# Substitutions in a minibinder against an Anaeramoeba G protein alpha subunit

The starting design is an 83-residue minibinder with three helices, the first two of which lie against a mostly helical surface of the target. That target is the guanine nucleotide-binding protein alpha-4 subunit-related protein of Anaeramoeba flamelloides. All structures and binding effects described here come from computation, not from measurement.

Target sequence: MGCCCPKNKNKLVEEESLNSQKIDEEFEKAKKKLSQDVKILLLGGGESGKSTIFKQMRLIRDGEFYDEEIDRYRKLIRRKCITQMQILIKASTKLVIPLKKTEEAEELLKIKPSSTDWDEEIGNLILELWNDPGIQKTYEEKDKKFHLDDPANYFFDEIERISSDYYVPQNEDILRARTKTISIVEEELIVNGFKFTLIDVGGQRSERRKWIHSFDGVTSVIFVASLIGYDQTLREDNSVNRMLESLNLFRELFTRSWFKKSSIILFLNKKDLFQEKIQKVDLNVCFNEYTGGKNYEQALDFIQNQFIEVSGLGGNENRKLYPFATNAIDTSNIELVMIGVLDTILRKNFQTLY

Starting design: STVEEKLRDLILLLEMLLEYAEKLSAPALANIIFYTDEMIKIVEKRGLPQDIYDSLVEKRDKLKRYYIKKIKEEKEKKKKKKK

Backbone model:
Amino acid sequence: MGCCCPKNKNKLVEEESLNSQKIDEEFEKAKKKLSQDVKILLLGGGESGKSTIFKQMRLIRDGEFYDEEIDRYRKLIRRKCITQMQILIKASTKLVIPLKKTEEAEELLKIKPSSTDWDEEIGNLILELWNDPGIQKTYEEKDKKFHLDDPANYFFDEIERISSDYYVPQNEDILRARTKTISIVEEELIVNGFKFTLIDVGGQRSERRKWIHSFDGVTSVIFVASLIGYDQTLREDNSVNRMLESLNLFRELFTRSWFKKSSIILFLNKKDLFQEKIQKVDLNVCFNEYTGGKNYEQALDFIQNQFIEVSGLGGNENRKLYPFATNAIDTSNIELVMIGVLDTILRKNFQTLY
Amino acid sequence: STVEEKLRDLILLLEMLLEYAEKLSAPALANIIFYTDEMIKIVEKRGLPQDIYDSLVEKRDKLKRYYIKKIKEEKEKKKKKKK
Repeated sequence: MGCCCPKNKNKLVEEESLNSQKIDEEFEKAKKKLSQDVKILLLGGGESGKSTIFKQMRLIRDGEFYDEEIDRYRKLIRRKCITQMQILIKASTKLVIPLKKTEEAEELLKIKPSSTDWDEEIGNLILELWNDPGIQKTYEEKDKKFHLDDPANYFFDEIERISSDYYVPQNEDILRARTKTISIVEEELIVNGFKFTLIDVGGQRSERRKWIHSFDGVTSVIFVASLIGYDQTLREDNSVNRMLESLNLFRELFTRSWFKKSSIILFLNKKDLFQEKIQKVDLNVCFNEYTGGKNYEQALDFIQNQFIEVSGLGGNENRKLYPFATNAIDTSNIELVMIGVLDTILRKNFQTLY
Repeated sequence: STVEEKLRDLILLLEMLLEYAEKLSAPALANIIFYTDEMIKIVEKRGLPQDIYDSLVEKRDKLKRYYIKKIKEEKEKKKKKKK
């Protein structure tokens, strides 16, 4: 064995690692130079999953959430477990589905979720009720005559963990927790070494004209619409279809003088749930002219074309609309954001050659 | 910055975009290819260094391969929809 000893192999690996590190440093310097003043505005309807995308991008930046955020999410998740089970109990009565755990149901209904401190007995009530055959039968009827937050079953299946005195929300728990943003929030993000500012304006629908002018200069706008909203109404206004509201908002934002120099990233959110729902509910319940039946690809294409048509963004020389079908909890969504951002930066920097 | 320095920065942007090429639509790829071709024309007109020209051609050729792949994939999708 006149072989090269292990030391030679280790030396080659060290040299390759050092060369890779030098290349990475050069790219990071270039990324910092090119990313000056990149701002991204996040918009969407209140039920779109917009806040989940914002939280996912925060998680990419920090790898975790802060301690006071953790305590806030712990309380929120536990409160949601109470409210969502109370909805199930009330729905079982309306649907005339008998429960075995009637005393537990009565006890849980007495709880005021926003003012009651969590204790282990509340968790036990929810566990007992989740295992009740009547509650399970009622749950199978969700989205027909009553609504639950998606995905309520995730939290109910995990109720023993959530009830523990030592419960610390996992990242998945926080991403799935439904939240409303009621103020304007700005966060600096570093994604693959590229720095930009993400701006979430929350659900300030009625004041849109007053504040939107402050953001006209952003690099990109992320607009989030839920694909599963075509047979649902807004919680705050049962007369308004969620899909049509998203289309109307998109039209208002992008047919006026706002965001003319920005790229528009359209997230058609909840694609996996949509793929399941379209098999049960035809898209024509929302769009009379739709003739594709229960075909996922035809329905998705139709919806995407509706957004393009109401905005006028997709057919012109300025190719600034980037539509994607997504799931908000998908860690790869940041890649889609980077596409729109990088293309916008490319166009702007190309123009400086002249 | 000089035109040469700006083109080197744009080459890095193209490389970063290529990392996401599988997720780019055919129209998006065509648009990026258009800008890359325009950059090549600028390099030729101004007689800029060969290494910039070679880098731009390399990026353009990679983008064109993704574009061709995407067009083939869209054609196969249309066949599936008809079935």

Binder helix 1 lays Leu10, Leu13, Leu14 and Leu17 around Leu346 of the target's C-terminal helix, while binder Met16 and Tyr20 meet target Leu342. Along one edge, binder Asp9 and Leu12 reach a helix near the target's N-terminus. Binder helix 2 sets Tyr35, Glu38 and Met39 against target Phe350.

Round 1. With D9V and Y20H, both in helix 1, predicted binding is weaker than for the starting design. Binder Asp9 forms a salt bridge with target Lys33, which valine gives up for a contact with target Ala30. Histidine at 20 keeps target Glu335 and Ile339 but loses the tyrosine's packing on Met338 and Leu342 and its hydrogen bond to Asn192. Either change could account for the decline.

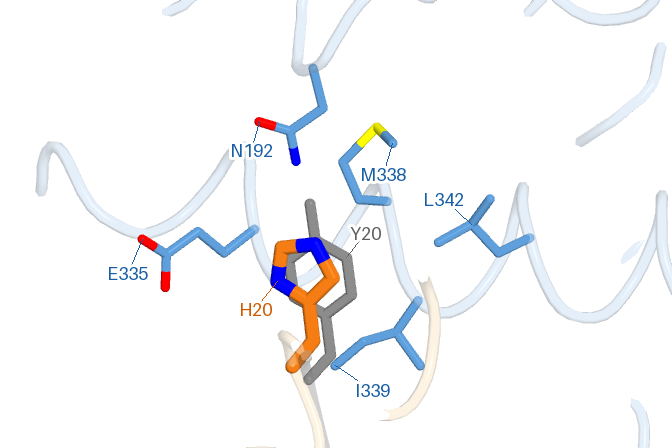
Y20H beside target Asn192, Glu335, Met338, Ile339 and Leu342, with the old side chain in gray, the new one in orange and target residues in blue. Throughout, dashed lines are the polar contacts of just the one model drawn; the discussion ignores those that don't recur across predictions.

Round 2. K6N and L10Y, also in helix 1, come out far behind in the prediction. Binder Lys6 hydrogen bonds to the backbone of target Thr352, and binder Leu10 sits among target Leu346, Asn349, Phe350 and Leu353. The variant cannot be placed reliably, so its contacts are unknown. Tyrosine may be too bulky for the leucine's site, and asparagine may lack the lysine's reach.

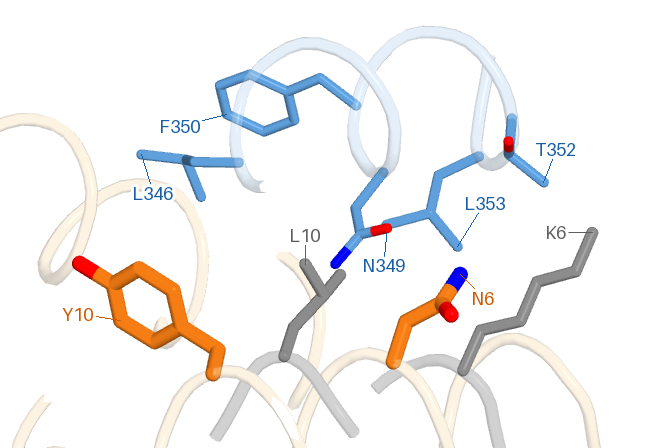
L10Y and K6N with target Leu346, Asn349, Phe350, Thr352 and Leu353.

Round 3. Pairing Y35V in helix 2 with K81E in helix 3 makes predicted binding much weaker. Binder Tyr35 rests on target Arg347 and Phe350, whereas binder Lys81 only grazes target Gln298 and Asp301. No dependable arrangement emerges for the variant. Valine, which is short and a poor helix former, is the likelier cause, although the charge reversal is not tested separately.

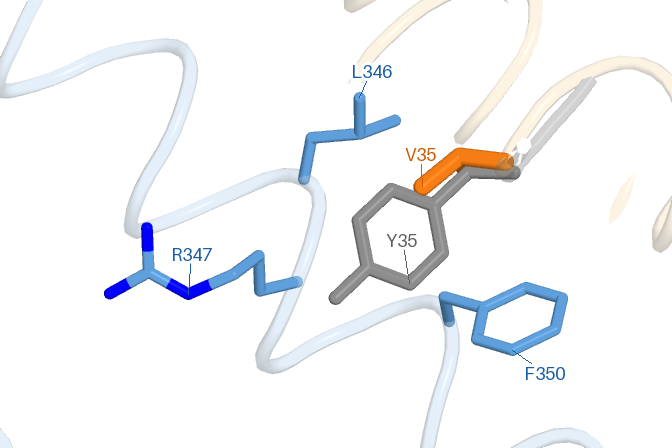
Y35V, overlaid on the earlier design's pose, with target Leu346, Arg347 and Phe350.

Round 4. L24P and K81P put the design far behind in the prediction. Binder Leu24, in the loop after helix 1, contacts target Ile339, while binder Lys81 lies at the fringe of the interface. The variant's position on the target is uncertain. Proline restricts the backbone and lacks an amide hydrogen, so it could distort the loop, the end of helix 3, or both.

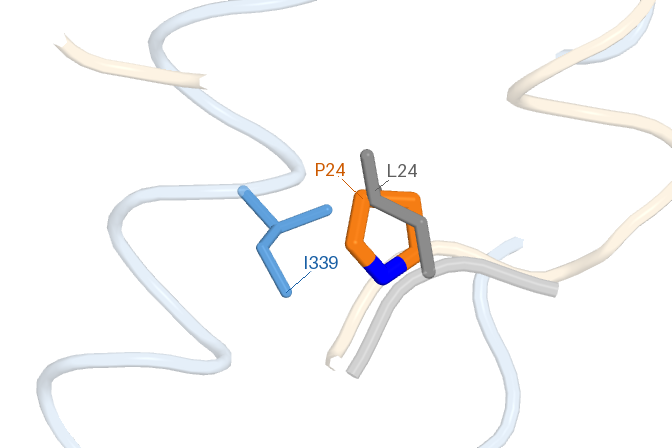
L24P near target Ile339, with the variant superimposed on the earlier design's pose.

Round 5. The helix 1 substitutions L10I and L17Q weaken predicted binding. Isoleucine at 10 retains target Asn349 and Leu353 but loses Leu346 and Phe350. Glutamine at 17 retains target Leu342 and likewise loses Leu346. Contacts elsewhere shift in both directions, but poorer nonpolar cover of target Leu346 is a plausible explanation.

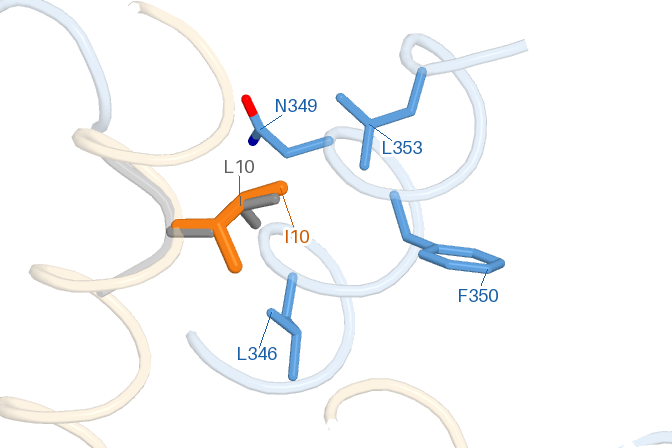
L10I among target Leu346, Asn349, Phe350 and Leu353.

Round 6. When M16I in helix 1 is combined with E38Y in helix 2, predicted binding is much weaker. Binder Met16 reaches target Lys31, Phe194 and Leu342, and binder Glu38 lies against target Phe350. The modelled complex is too uncertain to show what replaces these contacts. A branched isoleucine may fit poorly where flexible methionine does well, but the large tyrosine could also interfere.

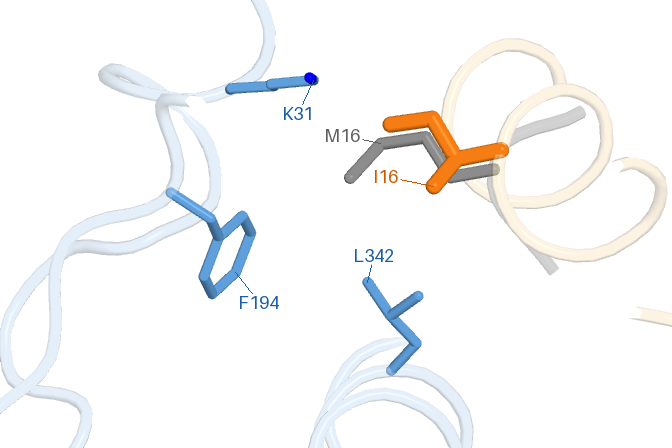
M16I, overlaid on the earlier design's pose, with target Lys31, Phe194 and Leu342.

Round 7. A design carrying L10A and Y35H comes out behind in the prediction. Alanine at 10 merely brushes target Leu346 and Asn349, and histidine at 35 keeps target Phe350 but not Arg347. Binder Leu17 also slips off target Leu346. Binder Lys6 gains hydrogen bonds, which apparently do not make up for the packing lost with the smaller side chains.

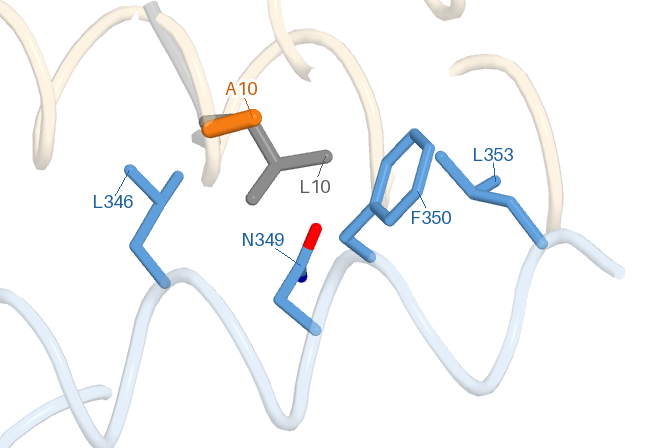
L10A facing target Leu346, Asn349, Phe350 and Leu353.

Round 8. L17F and Y20W enlarge neighboring side chains on helix 1, and predicted binding is weaker. Phenylalanine keeps the leucine's partners and adds target Asp343, while tryptophan loses target Glu335, Ile339 and the hydrogen bond to Asn192. Helix 2 gains contacts, but binder Leu13 leaves target Leu34 and binder Leu14 leaves target Leu346. The larger rings may be changing how helix 1 seats.

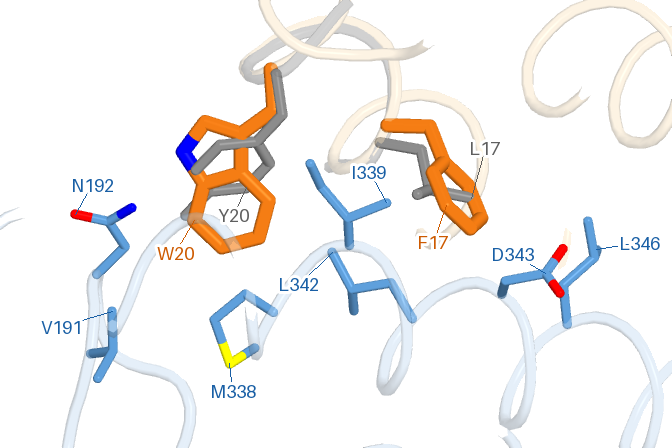
Y20W and L17F with target Asn192, Met338, Leu342, Asp343 and Leu346, with the old binder overlaid on the new pose.

Round 9. With N31E and I42T, both in helix 2, predicted binding is stronger. Binder Asn31 scarcely meets target Asp343, whereas glutamate forms a salt bridge with target Lys320, despite lying near the like charge of Asp343. Threonine at 42 trades packing on target Leu353 and Tyr354 for a hydrogen bond to Tyr354. Helix 1 also gains contacts, including a hydrogen bond from binder Glu19 to target Asn192. The new polar pairings probably help, though their shares cannot be separated. Both substitutions are carried forward in the best design so far.

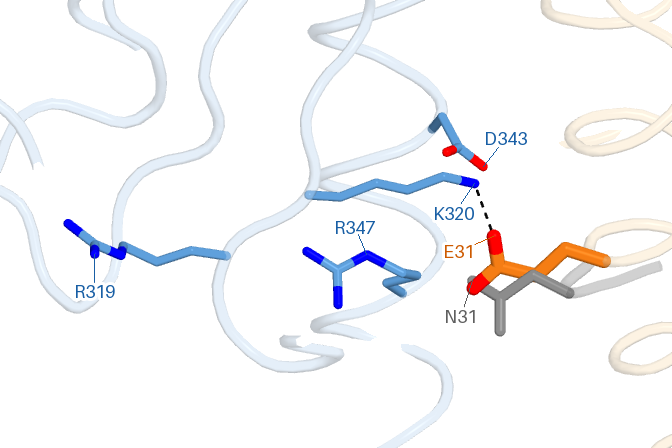
N31E with target Arg319, Lys320, Asp343 and Arg347.

Round 10. Adding L14R and L17M to that design leaves it far behind in the prediction. Both original helix 1 leucines touch target Leu346, and the variant has no trustworthy placement. Arginine would bring a charge to a nonpolar patch, which seems more disruptive than the mild change to methionine, but that is only an inference.

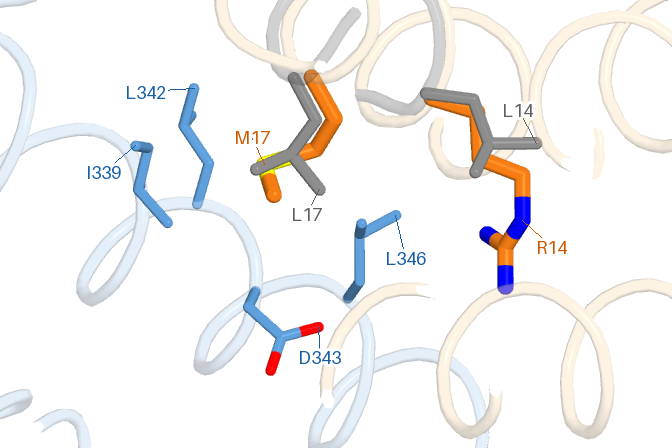
L17M and L14R beside target Ile339, Leu342, Asp343 and Leu346.

Round 11. V3F and M16V, in helix 1, give much weaker predicted binding than the best design so far. Position 3 touches target Leu353 with either side chain. Valine at 16 keeps target Phe194 and Leu342 and adds target Phe27. The losses appear elsewhere, as binder Leu7, Leu10 and Leu12 part from target Leu353, Phe350 and Leu34, respectively. Local contacts do not explain so large a drop, and a shift of the helix may contribute.

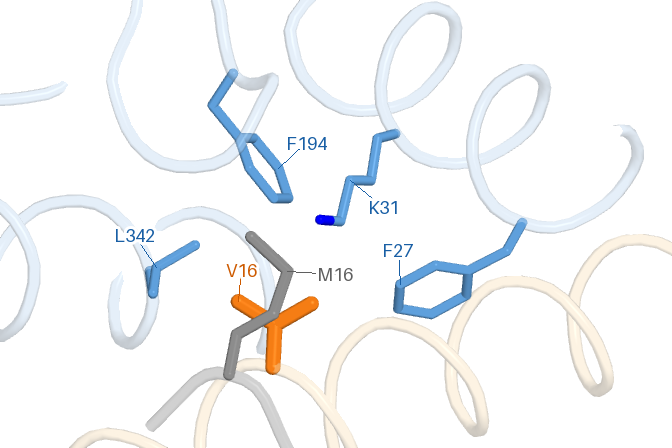
M16V with target Phe27, Lys31, Phe194 and Leu342.

Round 12. Together, Y20F in helix 1 and Y35M in helix 2 come out ahead in the prediction. Phenylalanine preserves the packing on target Glu335, Met338, Ile339 and Leu342 without the hydrogen bond to Asn192, suggesting that the ring matters more than the hydroxyl. Methionine keeps target Arg347 and Phe350 and also reaches Leu346, perhaps thanks to its flexibility. Binder Glu31 gains a salt bridge with target Arg347 and is no longer close to Asp343. Neither substitution is tested alone, and both pass into the best design so far.

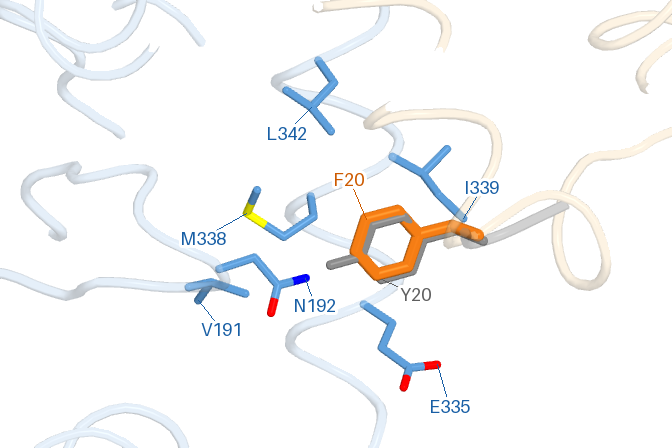
Y20F against target Asn192, Glu335, Met338, Ile339 and Leu342.

Round 13. After L13S in helix 1 and M39Q in helix 2, predicted binding is much weaker. Binder Leu13 spans two target helices, touching target Leu34 on one and Ile345, Leu346 and Asn349 on the other. Serine keeps Leu346 and hydrogen bonds to Asn349 but no longer bridges them. Glutamine at 39 retains target Phe350 and adds Leu353, so the missing leucine looks like the greater cost.

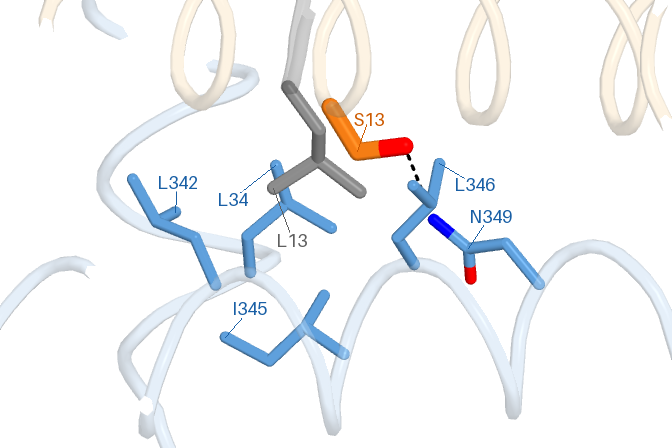
L13S with target Leu34, Leu342, Ile345, Leu346 and Asn349.

Round 14. L17K and E31R place positive charges on helices 1 and 2, and the variant finishes far behind in the prediction. The binder sits differently: its Lys17 meets target Phe350 instead of Leu342 and Leu346, and its Arg31 lies on target Leu34. The salt bridges to target Lys320 and Arg347 are gone. Repulsion from those basic residues and the cost of burying lysine could each disfavor the earlier arrangement.

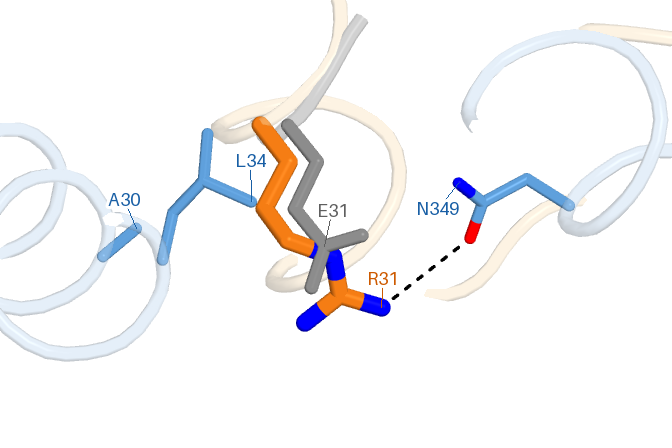
E31R with target Ala30, Leu34 and Asn349, with the old binder superimposed on the new pose.

Round 15. For D9P in helix 1 with L24F in the loop, predicted binding is weaker. Proline touches target Ala30 and Leu34 but forfeits the salt bridge to target Lys33, and binder Leu12 and Leu13 lose contacts nearby. Phenylalanine at 24 touches target Ile339 just as leucine does. The lost charge pair echoes round 1, and proline may also strain the helix.

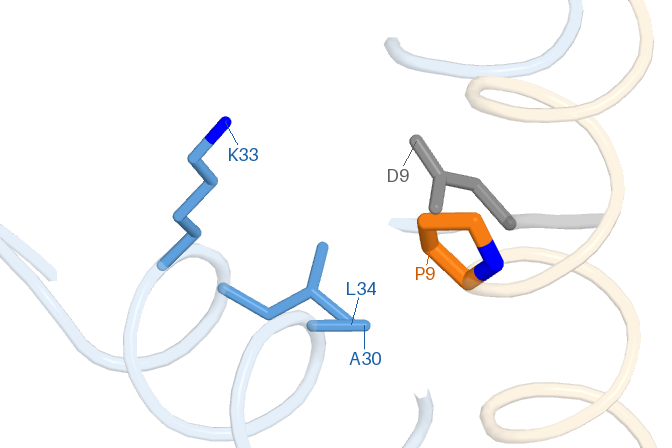
D9P next to target Ala30, Lys33 and Leu34.

Round 16. L17F, this time with T42K in helix 2, falls far behind in the prediction. Phenylalanine again adds target Asp343. Lysine hydrogen bonds to the backbone of target Leu353 and Tyr354, where threonine in the best design so far makes only glancing contact. However, binder Val3, Asp9 and Leu10 lose target Leu353, Leu34 and Asn349, respectively. As in round 8, a ring at 17 may unseat helix 1, though the contacts leave the size of the drop unexplained.

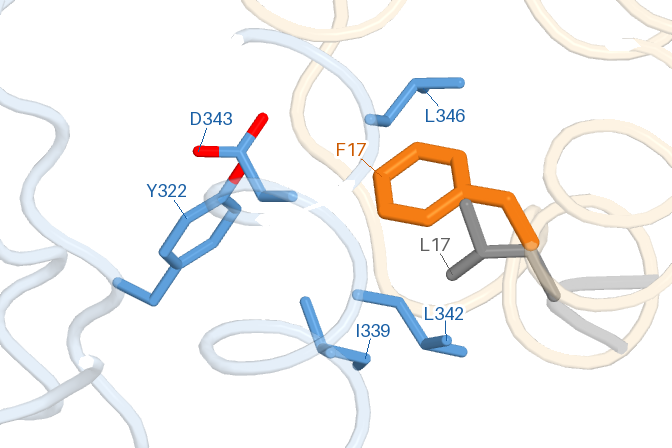
L17F among target Tyr322, Ile339, Leu342, Asp343 and Leu346.

Round 17. L12V in helix 1 and A28L in helix 2 make predicted binding stronger. Valine keeps target Ala30 and Leu34 and exchanges target Lys31 for Phe27, which binder Glu15 now also touches. Binder Ala28 has no consistent partner, whereas leucine reaches Tyr322 on a target strand. This extension of the nonpolar interface is a plausible source of the gain, but valine may contribute too. Both substitutions are kept.

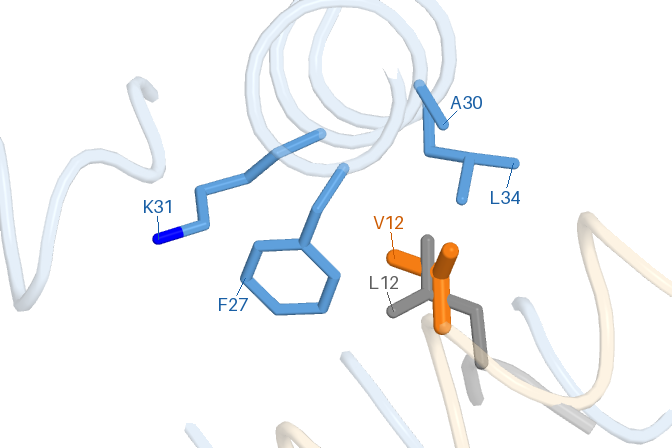
L12V with target Phe27, Ala30, Lys31 and Leu34.

The best design overall is that of round 17, which carries L12V, Y20F, A28L, N31E, Y35M and I42T. Its predicted binding is much stronger than that of the starting design, and its interface is modelled with confidence.

Final design: STVEEKLRDLIVLLEMLLEFAEKLSAPLLAEIIFMTDEMIKTVEKRGLPQDIYDSLVEKRDKLKRYYIKKIKEEKEKKKKKKK

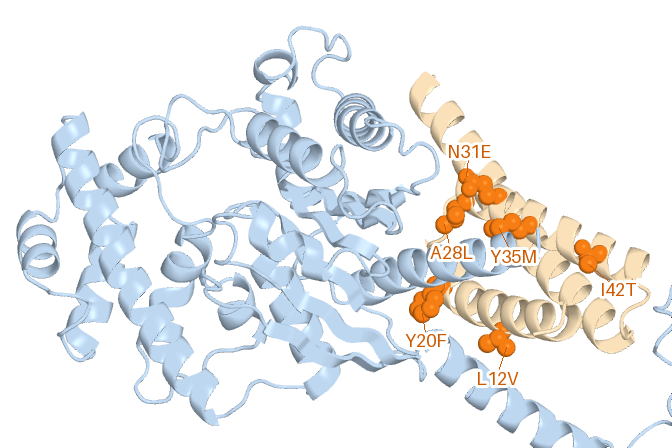
The final complex, with the target in pale blue, the binder in pale orange and the side chains that differ from the start as orange spheres.

For this target, the predictions favor a binder that covers the C-terminal helix, from Met338 to Leu353, with closely fitted nonpolar side chains. Binder positions 10, 13, 14, 16, 17 and 20 carry that interface, with leucines at 10, 13, 14 and 17 around target Leu346, methionine at 16 reaching target Phe194, and a phenyl ring at 20. A long, flexible nonpolar residue at binder position 35 adds cover over target Leu346 and Phe350. At the edges, the favored binder has valine at 12, leucine at 28 against target Tyr322, and threonine at 42 near target Tyr354. It also places acidic residues at 9, facing target Lys33, and at 31, facing target Lys320 and Arg347.

The predictions disfavor charged or polar residues in the binder's leucine cluster, smaller or aromatic replacements there, and beta-branched residues at 10, 16 or 35. Designs also fall behind with histidine or tryptophan at 20, positive charge at 31 or 42, or proline in helix 1 or the loop after it. Because every substitution is tested with a partner, these preferences are firmest where several rounds agree, as at binder positions 10, 16 and 17.